A nanobody against Thalassobacter glyoxalase

The starting design is a nanobody that sits against strands and loops of its target, a glyoxalase from Thalassobacter. Everything said here about structures and binding is computed, not measured.

Target sequence: MTFIPGTILWTELMTSDPHAAAAYYNRTAGWTVEEVDMGTGPYHVARIGDTMVAGIMGMPEGMEDVEPYWLSYIGVQDVDATAAEAEAAGATIIQPPFEVQGVGRMTILKDPFGAQIAYMTPSG

Starting nanobody: EVQLVESGGGQVETGGSLRLSCQASGSISFFQFVAWFRQRPGKEREFVATIFSGDDKTTYGSSVKGRFTISRDNAKSTVYLQMNSLKPEDTAVYYCYARVAMFASWGQGTQVTVSS

Predicted starting complex, target first:
């Protein structure tokens, strides 16, 4: 897959009500949402036409008072090198680089300003 | 891969205390959040407590707030549930749940039995 390093390649919402979120973003952004089976629970893929634009993931029932959050993925050539450089620059590692078959290699950090962000090297 | 193992369950008298542990192993040992759930006899699984890794923010179910405390030890990849002032209605199988990005896992559960 060709990509421009440094751009956001994917973003996803974690929320206790993914169906309500899908309806909301359909109304406000025109997203059409399809549920797919990720083996660990349902994942909702949002599209504009044939273009995948974002993901939406649910939380287990009972977590309605837990705040939802977005997680964005910045595309980089070498996520292992990026994670090391980010940590040296003051980031906190949340999840060290790991492989996701069929997707790529990714890491999740808290930047020095307190915000969560992911980096990924896409596969193929 | 995510592997979670709960421990610390057992039998205790009303008013007693137990501390549950949820230890992560495998290739993924850091999480965006970890939560405890329980399943009481004949009931559906219900939320107990959660802790987020970024700011250590915690949230508790109303039936346990003030009695249970969730905490974590990143060096041991372990999350704890301190359960005080236990009541017979706290009798349940307790499960931990952990999430990182699109991955989530449940532990196998540990039994807590609170006798009158």
């Amino acid at each position: 897959m060709t990509f421009i390093p440094g751009t956001i390649l994917w973003t996803e919402l974690m929320t206790s009500d993914p169906h309500a979120a899908a309806a909301y973003y359909n109304r406000t952004a025109g997203w059409t949402v399809e549920e797919v089976d990720m083996g660990t629970g349902p994942y909702h893929v949002a599209r504009i036409g044939d273009t995948m634009v974002a993901g939406i993931m649910g939380m287990p029932e009972g977590m309605e008072d837990v705040e939802p959050y977005w997680l964005s993925y910045i595309g980089v050539q070498d996520v292992d090198a990026t994670a090391a450089e980010a940590e040296a620059a003051g980031a906190t590692i949340i999840q060290p680089p790991f492989e996701v078959q069929g997707v790529g290699r990714m890491t999740i950090l808290k930047d020095p300003f307190g915000a969560q962000i992911a980096y990924m090297t896409p596969s193929g | 891969e995510v592997q979670l193992v709960e421990s610390g369950g057992g039998q205790v008298e009303t008013g007693g205390s137990l501390r549950l542990s949820c230890q992560a192993s495998g290739s993924i040992s850091f999480f965006q959040f970890v939560a405890w759930f329980r399943q009481r006899p004949g009931k559906e699984r219900e939320f107990v407590a959660t802790i987020f890794s970024g700011d250590d923010k915690t949230t508790y179910g109303s039936s346990v707030k003030g009695r249970f405390t969730i905490s974590r030890d990143n060096a041991k990849s372990t999350v704890y549930l301190q359960m005080n002032s236990l009541k017979p209605e706290d009798t349940a199988v307790y499960y931990c749940y952990a999430r990182v990005a699109m991955f989530a896992s449940w532990g196998q559960g540990t039994q807590v039995t609170v006798s009158s």

Numbering is sequential along each chain, not by an antibody scheme. The binder's CDR1 lies along target Ile94 to Phe98, CDR2 meets target Val66, Glu67, Tyr69 and Lys110, and CDR3 reaches target Met14, Met57 and Val100. Framework aromatics cover target Pro60 and Met63. Each round alters the working design, the best binder so far, and residues are the binder's unless marked as target.

1. How would p.Ile28Tyr change the interaction with the target? Prediction: it would weaken it. Ile28 in CDR1 rests against target Phe98, whereas the tyrosine variant has no reliable modelled placement. A larger, polar-tipped ring may not fit there. Ile28 stays.

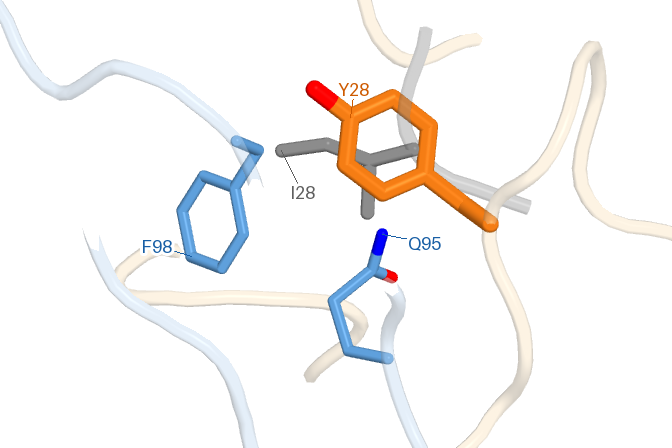
p.Ile28Tyr beside target Gln95 and Phe98, with the old side chain gray, the new one orange and target residues blue. These views use one predicted model apiece and draw its polar contacts as dashes; the text follows the consensus of the predictions, so the two can differ.

2. True or false: with p.Val100Tyr, the binder no longer binds as well as the working design. Prediction: false; it binds about as well. In CDR3, Val100 lies against target Gln95, which tyrosine only grazes. A new hydrogen bond from Gln32 to target Tyr69 may compensate. Valine is kept.

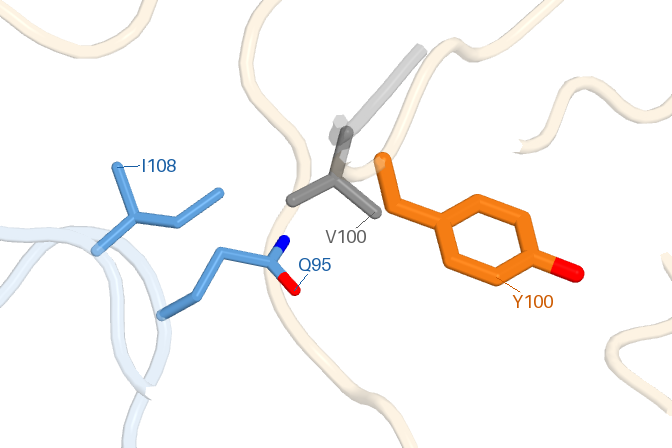
p.Val100Tyr with target Gln95 and Ile108.

3. Would p.Phe30Ala hurt the binder's grip? Prediction: no, binding should hold steady. The CDR1 ring covers target Ile94, Gln95 and Pro96; alanine instead makes a backbone hydrogen bond to target Gln95. The ring seems dispensable, but without a gain the substitution is not adopted.

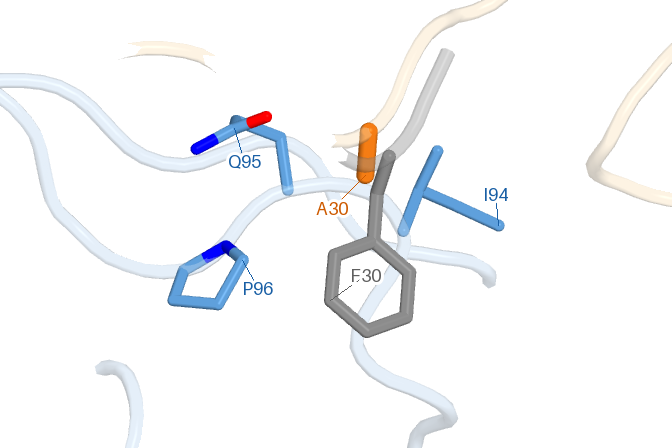
p.Phe30Ala with target Ile94, Gln95 and Pro96.

4. Is binding better after p.Phe103Gly, or not? Prediction: not better; about unchanged. CDR3 gives up its packing against target Phe98 and Val100, and glycine merely brushes target Thr40 and Met57. New contacts, including Ser53 with target Ile94 and Ala101 with target Tyr73, may offset the loss. Phe103 remains.

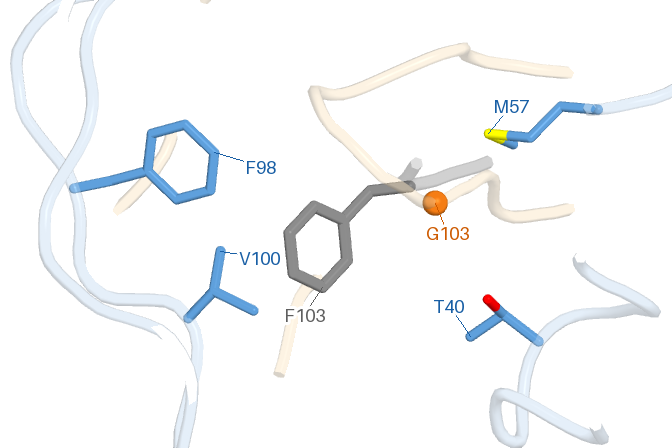
p.Phe103Gly with target Thr40, Met57, Phe98 and Val100.

5. What would p.Val100Pro do to the interaction? Prediction: it would weaken it greatly. Valine touches target Gln95, but with proline no dependable complex emerges. Since tyrosine is tolerated here, proline's rigid backbone and missing amide hydrogen probably distort CDR3. It is discarded.

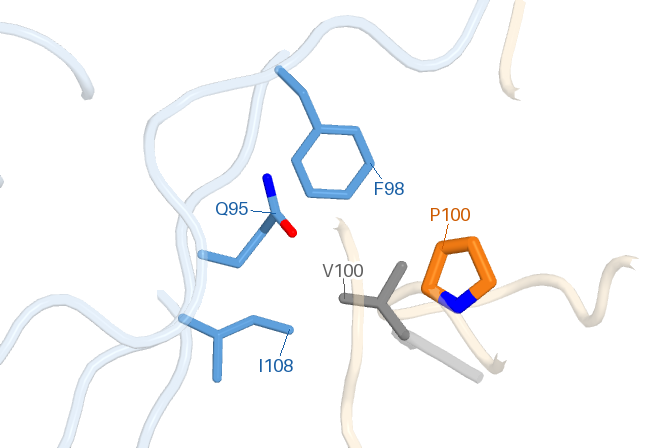
p.Val100Pro with target Gln95, Phe98 and Ile108.

6. True or false: p.Ser29His leaves the binder weaker than the working design. Prediction: false; it binds better now. Serine and histidine at this CDR1 position both only skim target Gln95, so the contacts do not explain the gain. His29 joins the working design.

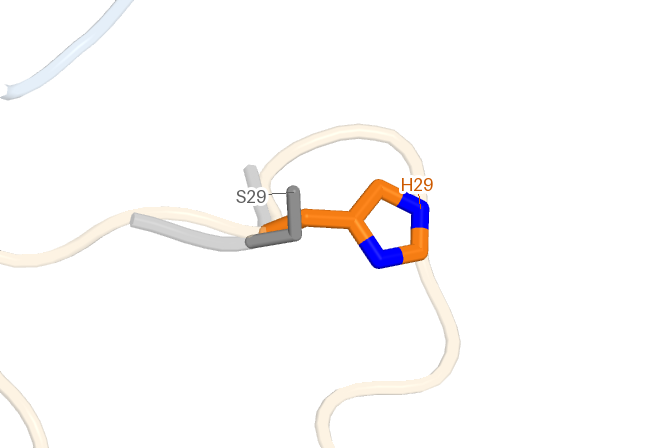
p.Ser29His, with no target residue close enough to draw.

7. Would p.Phe30Leu loosen the binder's hold? Prediction: no, it would improve it. Packing against target Gln95 and Pro96 gives way to a backbone hydrogen bond with target Gln95, while Ala35 meets target Met63 and Met102 meets target Tyr43. Alanine makes that bond too without a gain, so leucine's intermediate size may help, though His29 is now also present. Leu30 is carried forward.

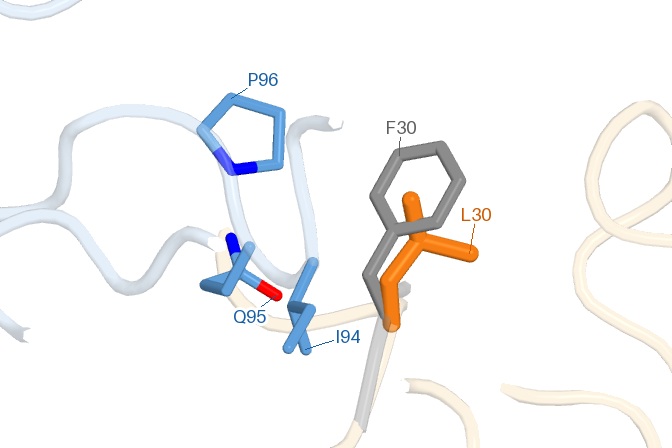
p.Phe30Leu with target Ile94, Gln95 and Pro96.

8. Does binding improve after p.Arg99Ser, or not? Prediction: better, yes. Arginine in CDR3 leans on target Met14; serine hardly reaches it or target Tyr69. Val100 leaves target Gln95, but His29's backbone bonds to it, and Ala101 and Met102 meet target Ile108 and Tyr73 respectively. Removing a long, charged side chain from hydrophobic surroundings may let the loops settle. Ser99 is adopted.

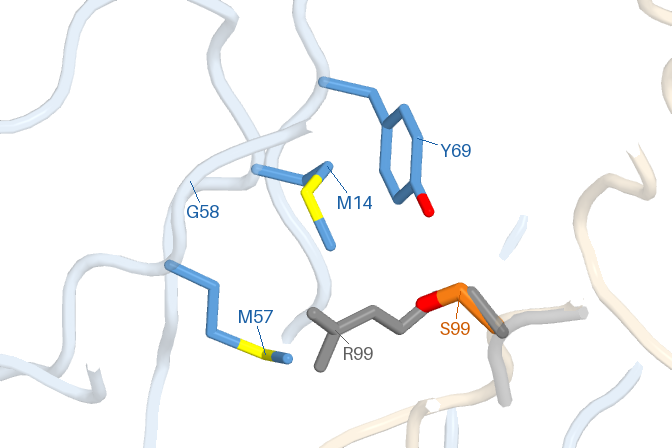
p.Arg99Ser with target Met14, Met57, Gly58 and Tyr69.

9. How would p.Gly54Asn/p.Asp55Ser change the interaction? Prediction: it would strengthen it. In CDR2, Asn54 keeps glycine's backbone hydrogen bond to target Lys110 and adds packing against target Gln116, though Ala101 loses target Ile108. Neither residue at 55 has a lasting target contact. This round alone cannot apportion the credit, and both substitutions are kept.

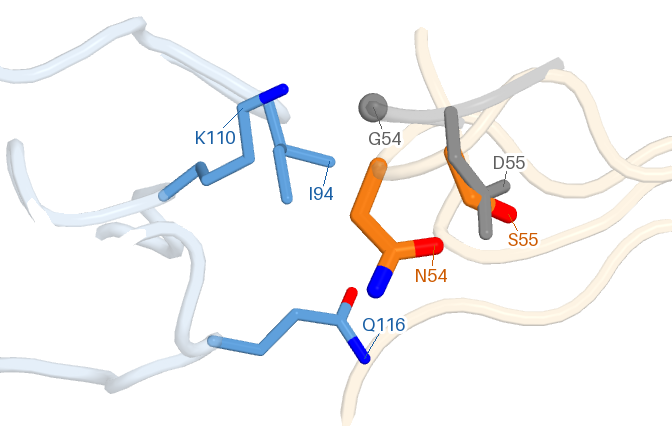
p.Gly54Asn/p.Asp55Ser with target Ile94, Lys110 and Gln116.

10. True or false: with p.Ser27Tyr, the binder no longer matches the working design. Prediction: true; it binds far less well. Ser27 in CDR1 hydrogen-bonds through its backbone to target Gln95, and the variant cannot be placed with confidence. A bulky ring may obstruct that close approach. Serine stays.

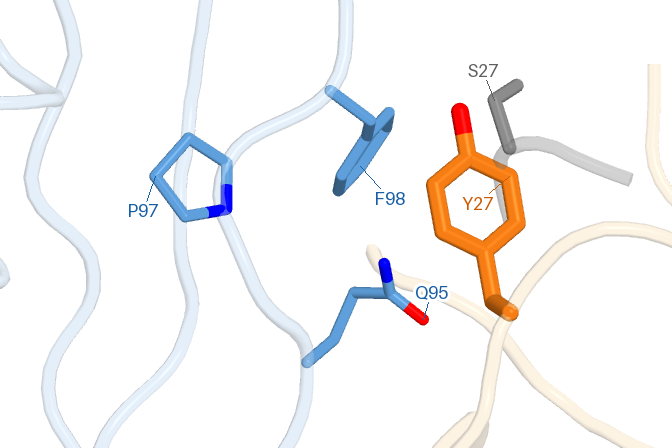
p.Ser27Tyr laid onto the earlier design's pose, with target Gln95, Pro97 and Phe98.

11. Would p.His29Ser hurt the grip? Prediction: yes, it would weaken binding severely. His29 now has a backbone hydrogen bond to target Gln95, and restoring serine leaves no trustworthy binding position. Serine has the same backbone groups, so histidine may act by shaping the loop. It is retained.

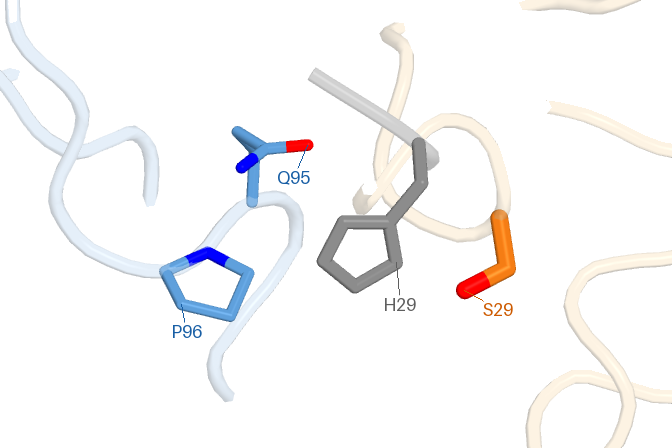
p.His29Ser laid onto the earlier design's pose, with target Gln95 and Pro96.

12. Is binding better after p.Phe52His, or not? Prediction: not; it is much worse. Phe52 in CDR2 nestles against target Val66 and Tyr69, which histidine scarcely touches. A smaller, more polar ring seems a poor partner for this hydrophobic patch. Phenylalanine stays.

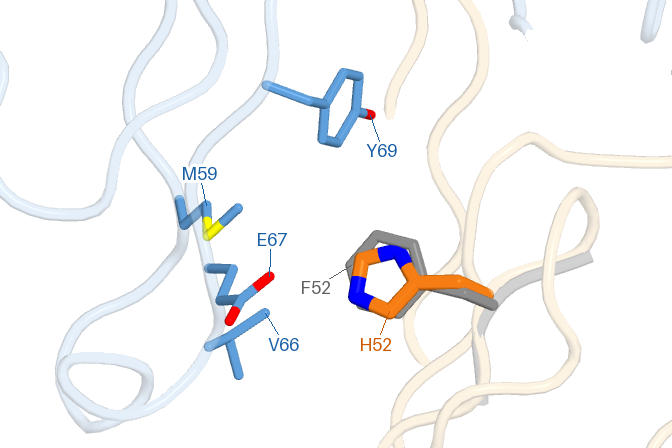
p.Phe52His with target Met59, Val66, Glu67 and Tyr69.

13. How would p.Gln32Trp affect the interaction? Prediction: it would weaken it. Gln32 in CDR1 contacts target Tyr69 and Ile108 and hydrogen-bonds to target Gln116. Tryptophan presses on target Tyr69, Ile94 and Gln116 without that bond, and Phe33, Asn54 and Thr59 lose contacts. Extra bulk apparently cannot replace the polar fit, so Gln32 remains.

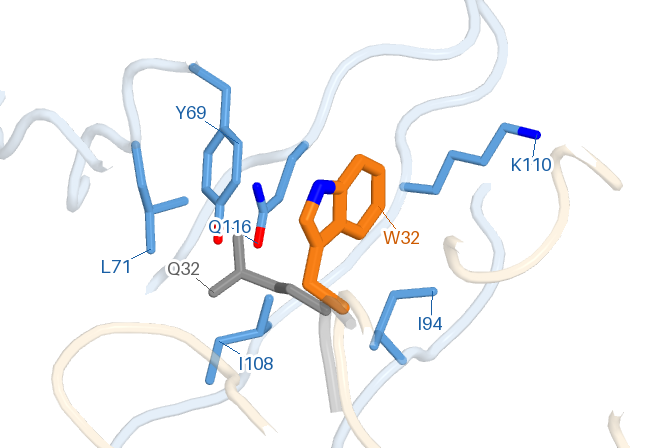
p.Gln32Trp with target Tyr69, Ile94, Ile108 and Gln116.

14. True or false: p.Ser55Asp makes the binder weaker than the working design. Prediction: false; it binds about as well. Neither residue steadily touches the target, although Ala101 regains target Ile108. This reversal points to Asn54 as the source of round 9's gain. Ser55 stays.

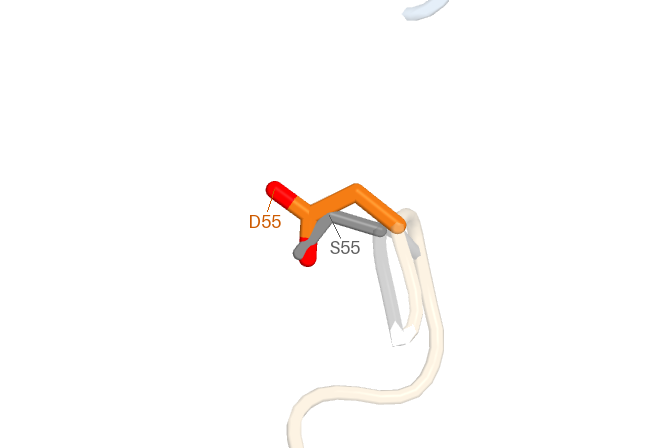
p.Ser55Asp, with no target residue near enough to show.

15. Would p.Ser53Leu/p.Asn54Gln hurt the binder's hold? Prediction: yes, it would weaken binding sharply. Ser53 grazes target Ile94, and Asn54 engages target Lys110 and Gln116. With both enlarged, the modelled arrangement is uncertain. CDR2 may be crowded, but this round cannot say by which substitution. Neither is kept.

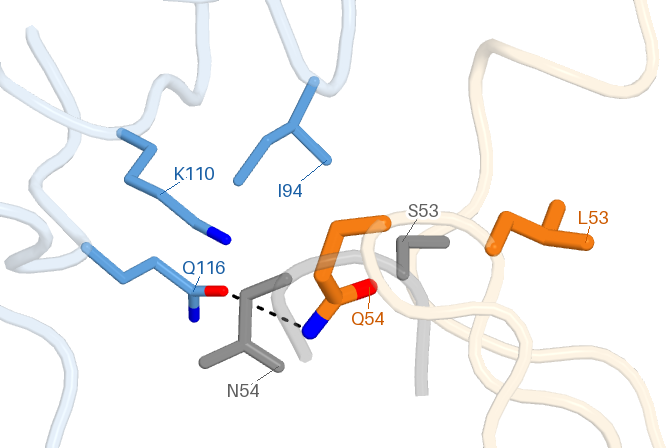
p.Ser53Leu/p.Asn54Gln with target Ile94, Lys110 and Gln116.

16. Does p.Phe103Arg improve binding, or not? Prediction: not; it is worse. Arginine trades packing against target Phe98 and Val100 for a hydrogen bond to the backbone of target Met38. Glycine is tolerated in round 4, so the trouble may be the long, charged side chain more than the missing ring. Phe103 is retained.

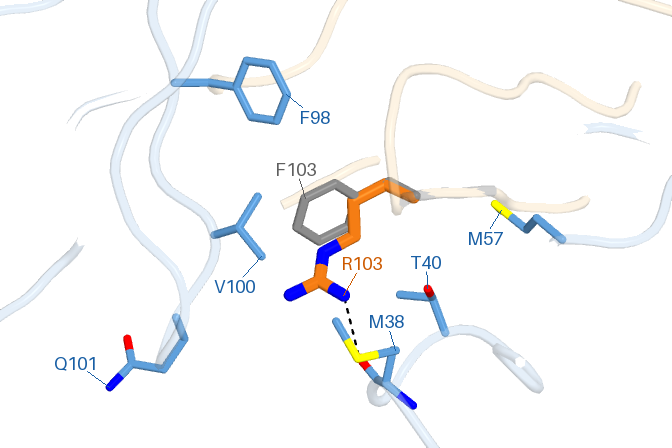
p.Phe103Arg with target Met38, Phe98 and Val100.

17. How would p.Gln32Phe change the interaction? Prediction: it would weaken it greatly. Phenylalanine keeps contact with target Tyr69, Ile108 and Gln116, but its side chain cannot hydrogen-bond. Despite new contacts elsewhere, Ser27 and His29 lose their backbone bonds to target Gln95. As with tryptophan, a ring seems to disturb the neighbouring fit. Glutamine stays.

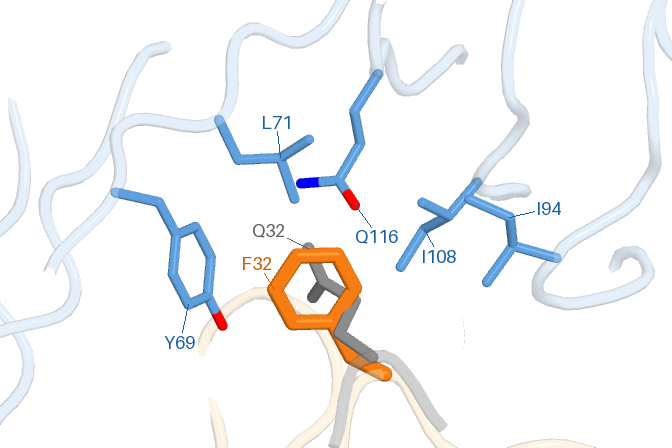
p.Gln32Phe with target Tyr69, Ile108 and Gln116.

18. True or false: with p.Ser53Leu alone, the binder falls short of the working design. Prediction: true; it binds far less well. Leucine loses serine's faint touch on target Ile94, and backbone bonds from Leu30 to target Gln95 and from Asn54 to target Lys110 disappear. Leucine probably shifts the loops, and could alone account for round 15. Ser53 remains.

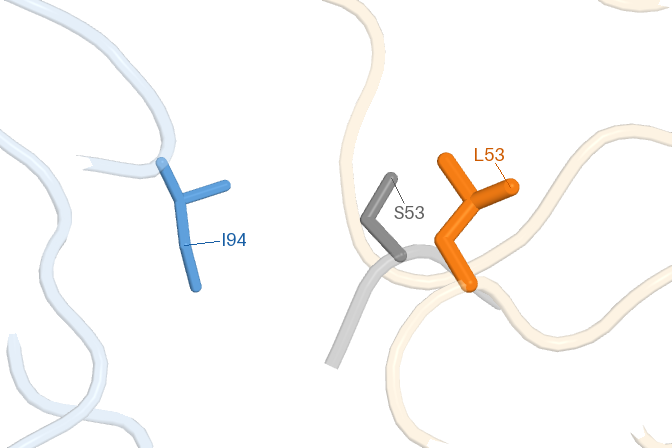
p.Ser53Leu with target Ile94.

19. Would p.Phe52Ser hurt the grip? Prediction: yes, it would weaken binding drastically. Serine reaches neither target Val66 nor Tyr69, and Thr59 also loses target Val66. Together with histidine, this suggests the patch needs a large nonpolar partner. Phe52 is kept.

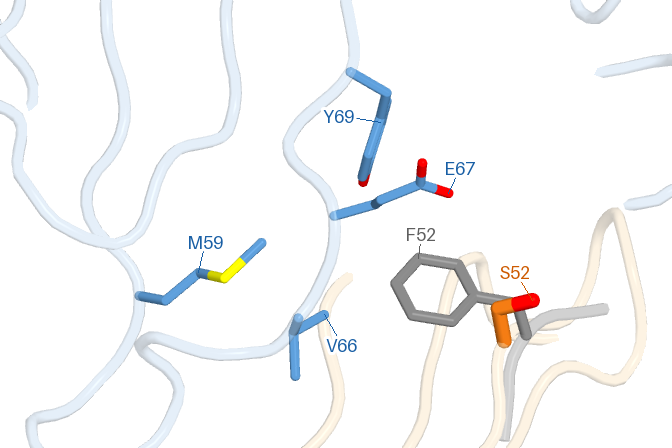
p.Phe52Ser with target Met59, Val66, Glu67 and Tyr69.

The best design overall comes from round 9 and carries p.Ser29His/p.Phe30Leu/p.Gly54Asn/p.Asp55Ser/p.Arg99Ser. It is predicted to bind far better than the start, with a confidently modelled interface.

Final nanobody: EVQLVESGGGQVETGGSLRLSCQASGSIHLFQFVAWFRQRPGKEREFVATIFSNSDKTTYGSSVKGRFTISRDNAKSTVYLQMNSLKPEDTAVYYCYASVAMFASWGQGTQVTVSS

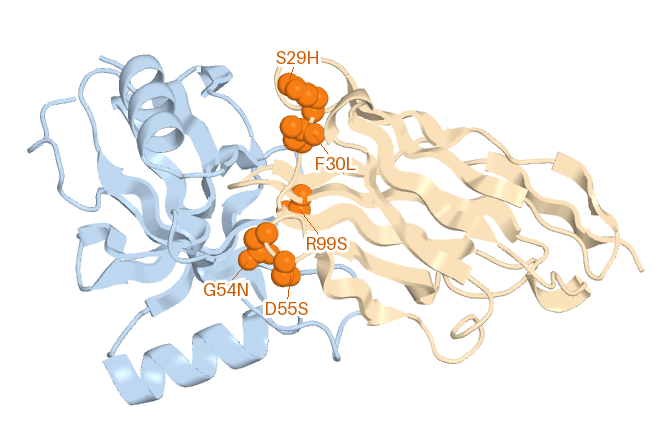
The final complex, with the target pale blue, the binder pale orange and side chains that differ from the start as orange spheres.

What does this target want from a binder? The predictions favor a CDR1 whose backbone hydrogen-bonds to target Gln95, with small Ser27, His29 and medium-sized Leu30, while Ile28 meets target Phe98. They favor polar Gln32 and Asn54 beside target Gln116, a large hydrophobic ring at 52 against target Val66 and Tyr69, and small residues at 53 and 99. Positions 55, 100 and 103 allow some latitude. The framework aromatics over target Pro60 and Met63, and the salt bridge from Lys57 to target Glu67, appear in both starting and final models but are untested. The predictions disfavor tyrosine at 27 or 28, serine at 29, large aromatics at 32, smaller polar residues at 52, leucine at 53, arginine at 99 or 103, and proline at 100.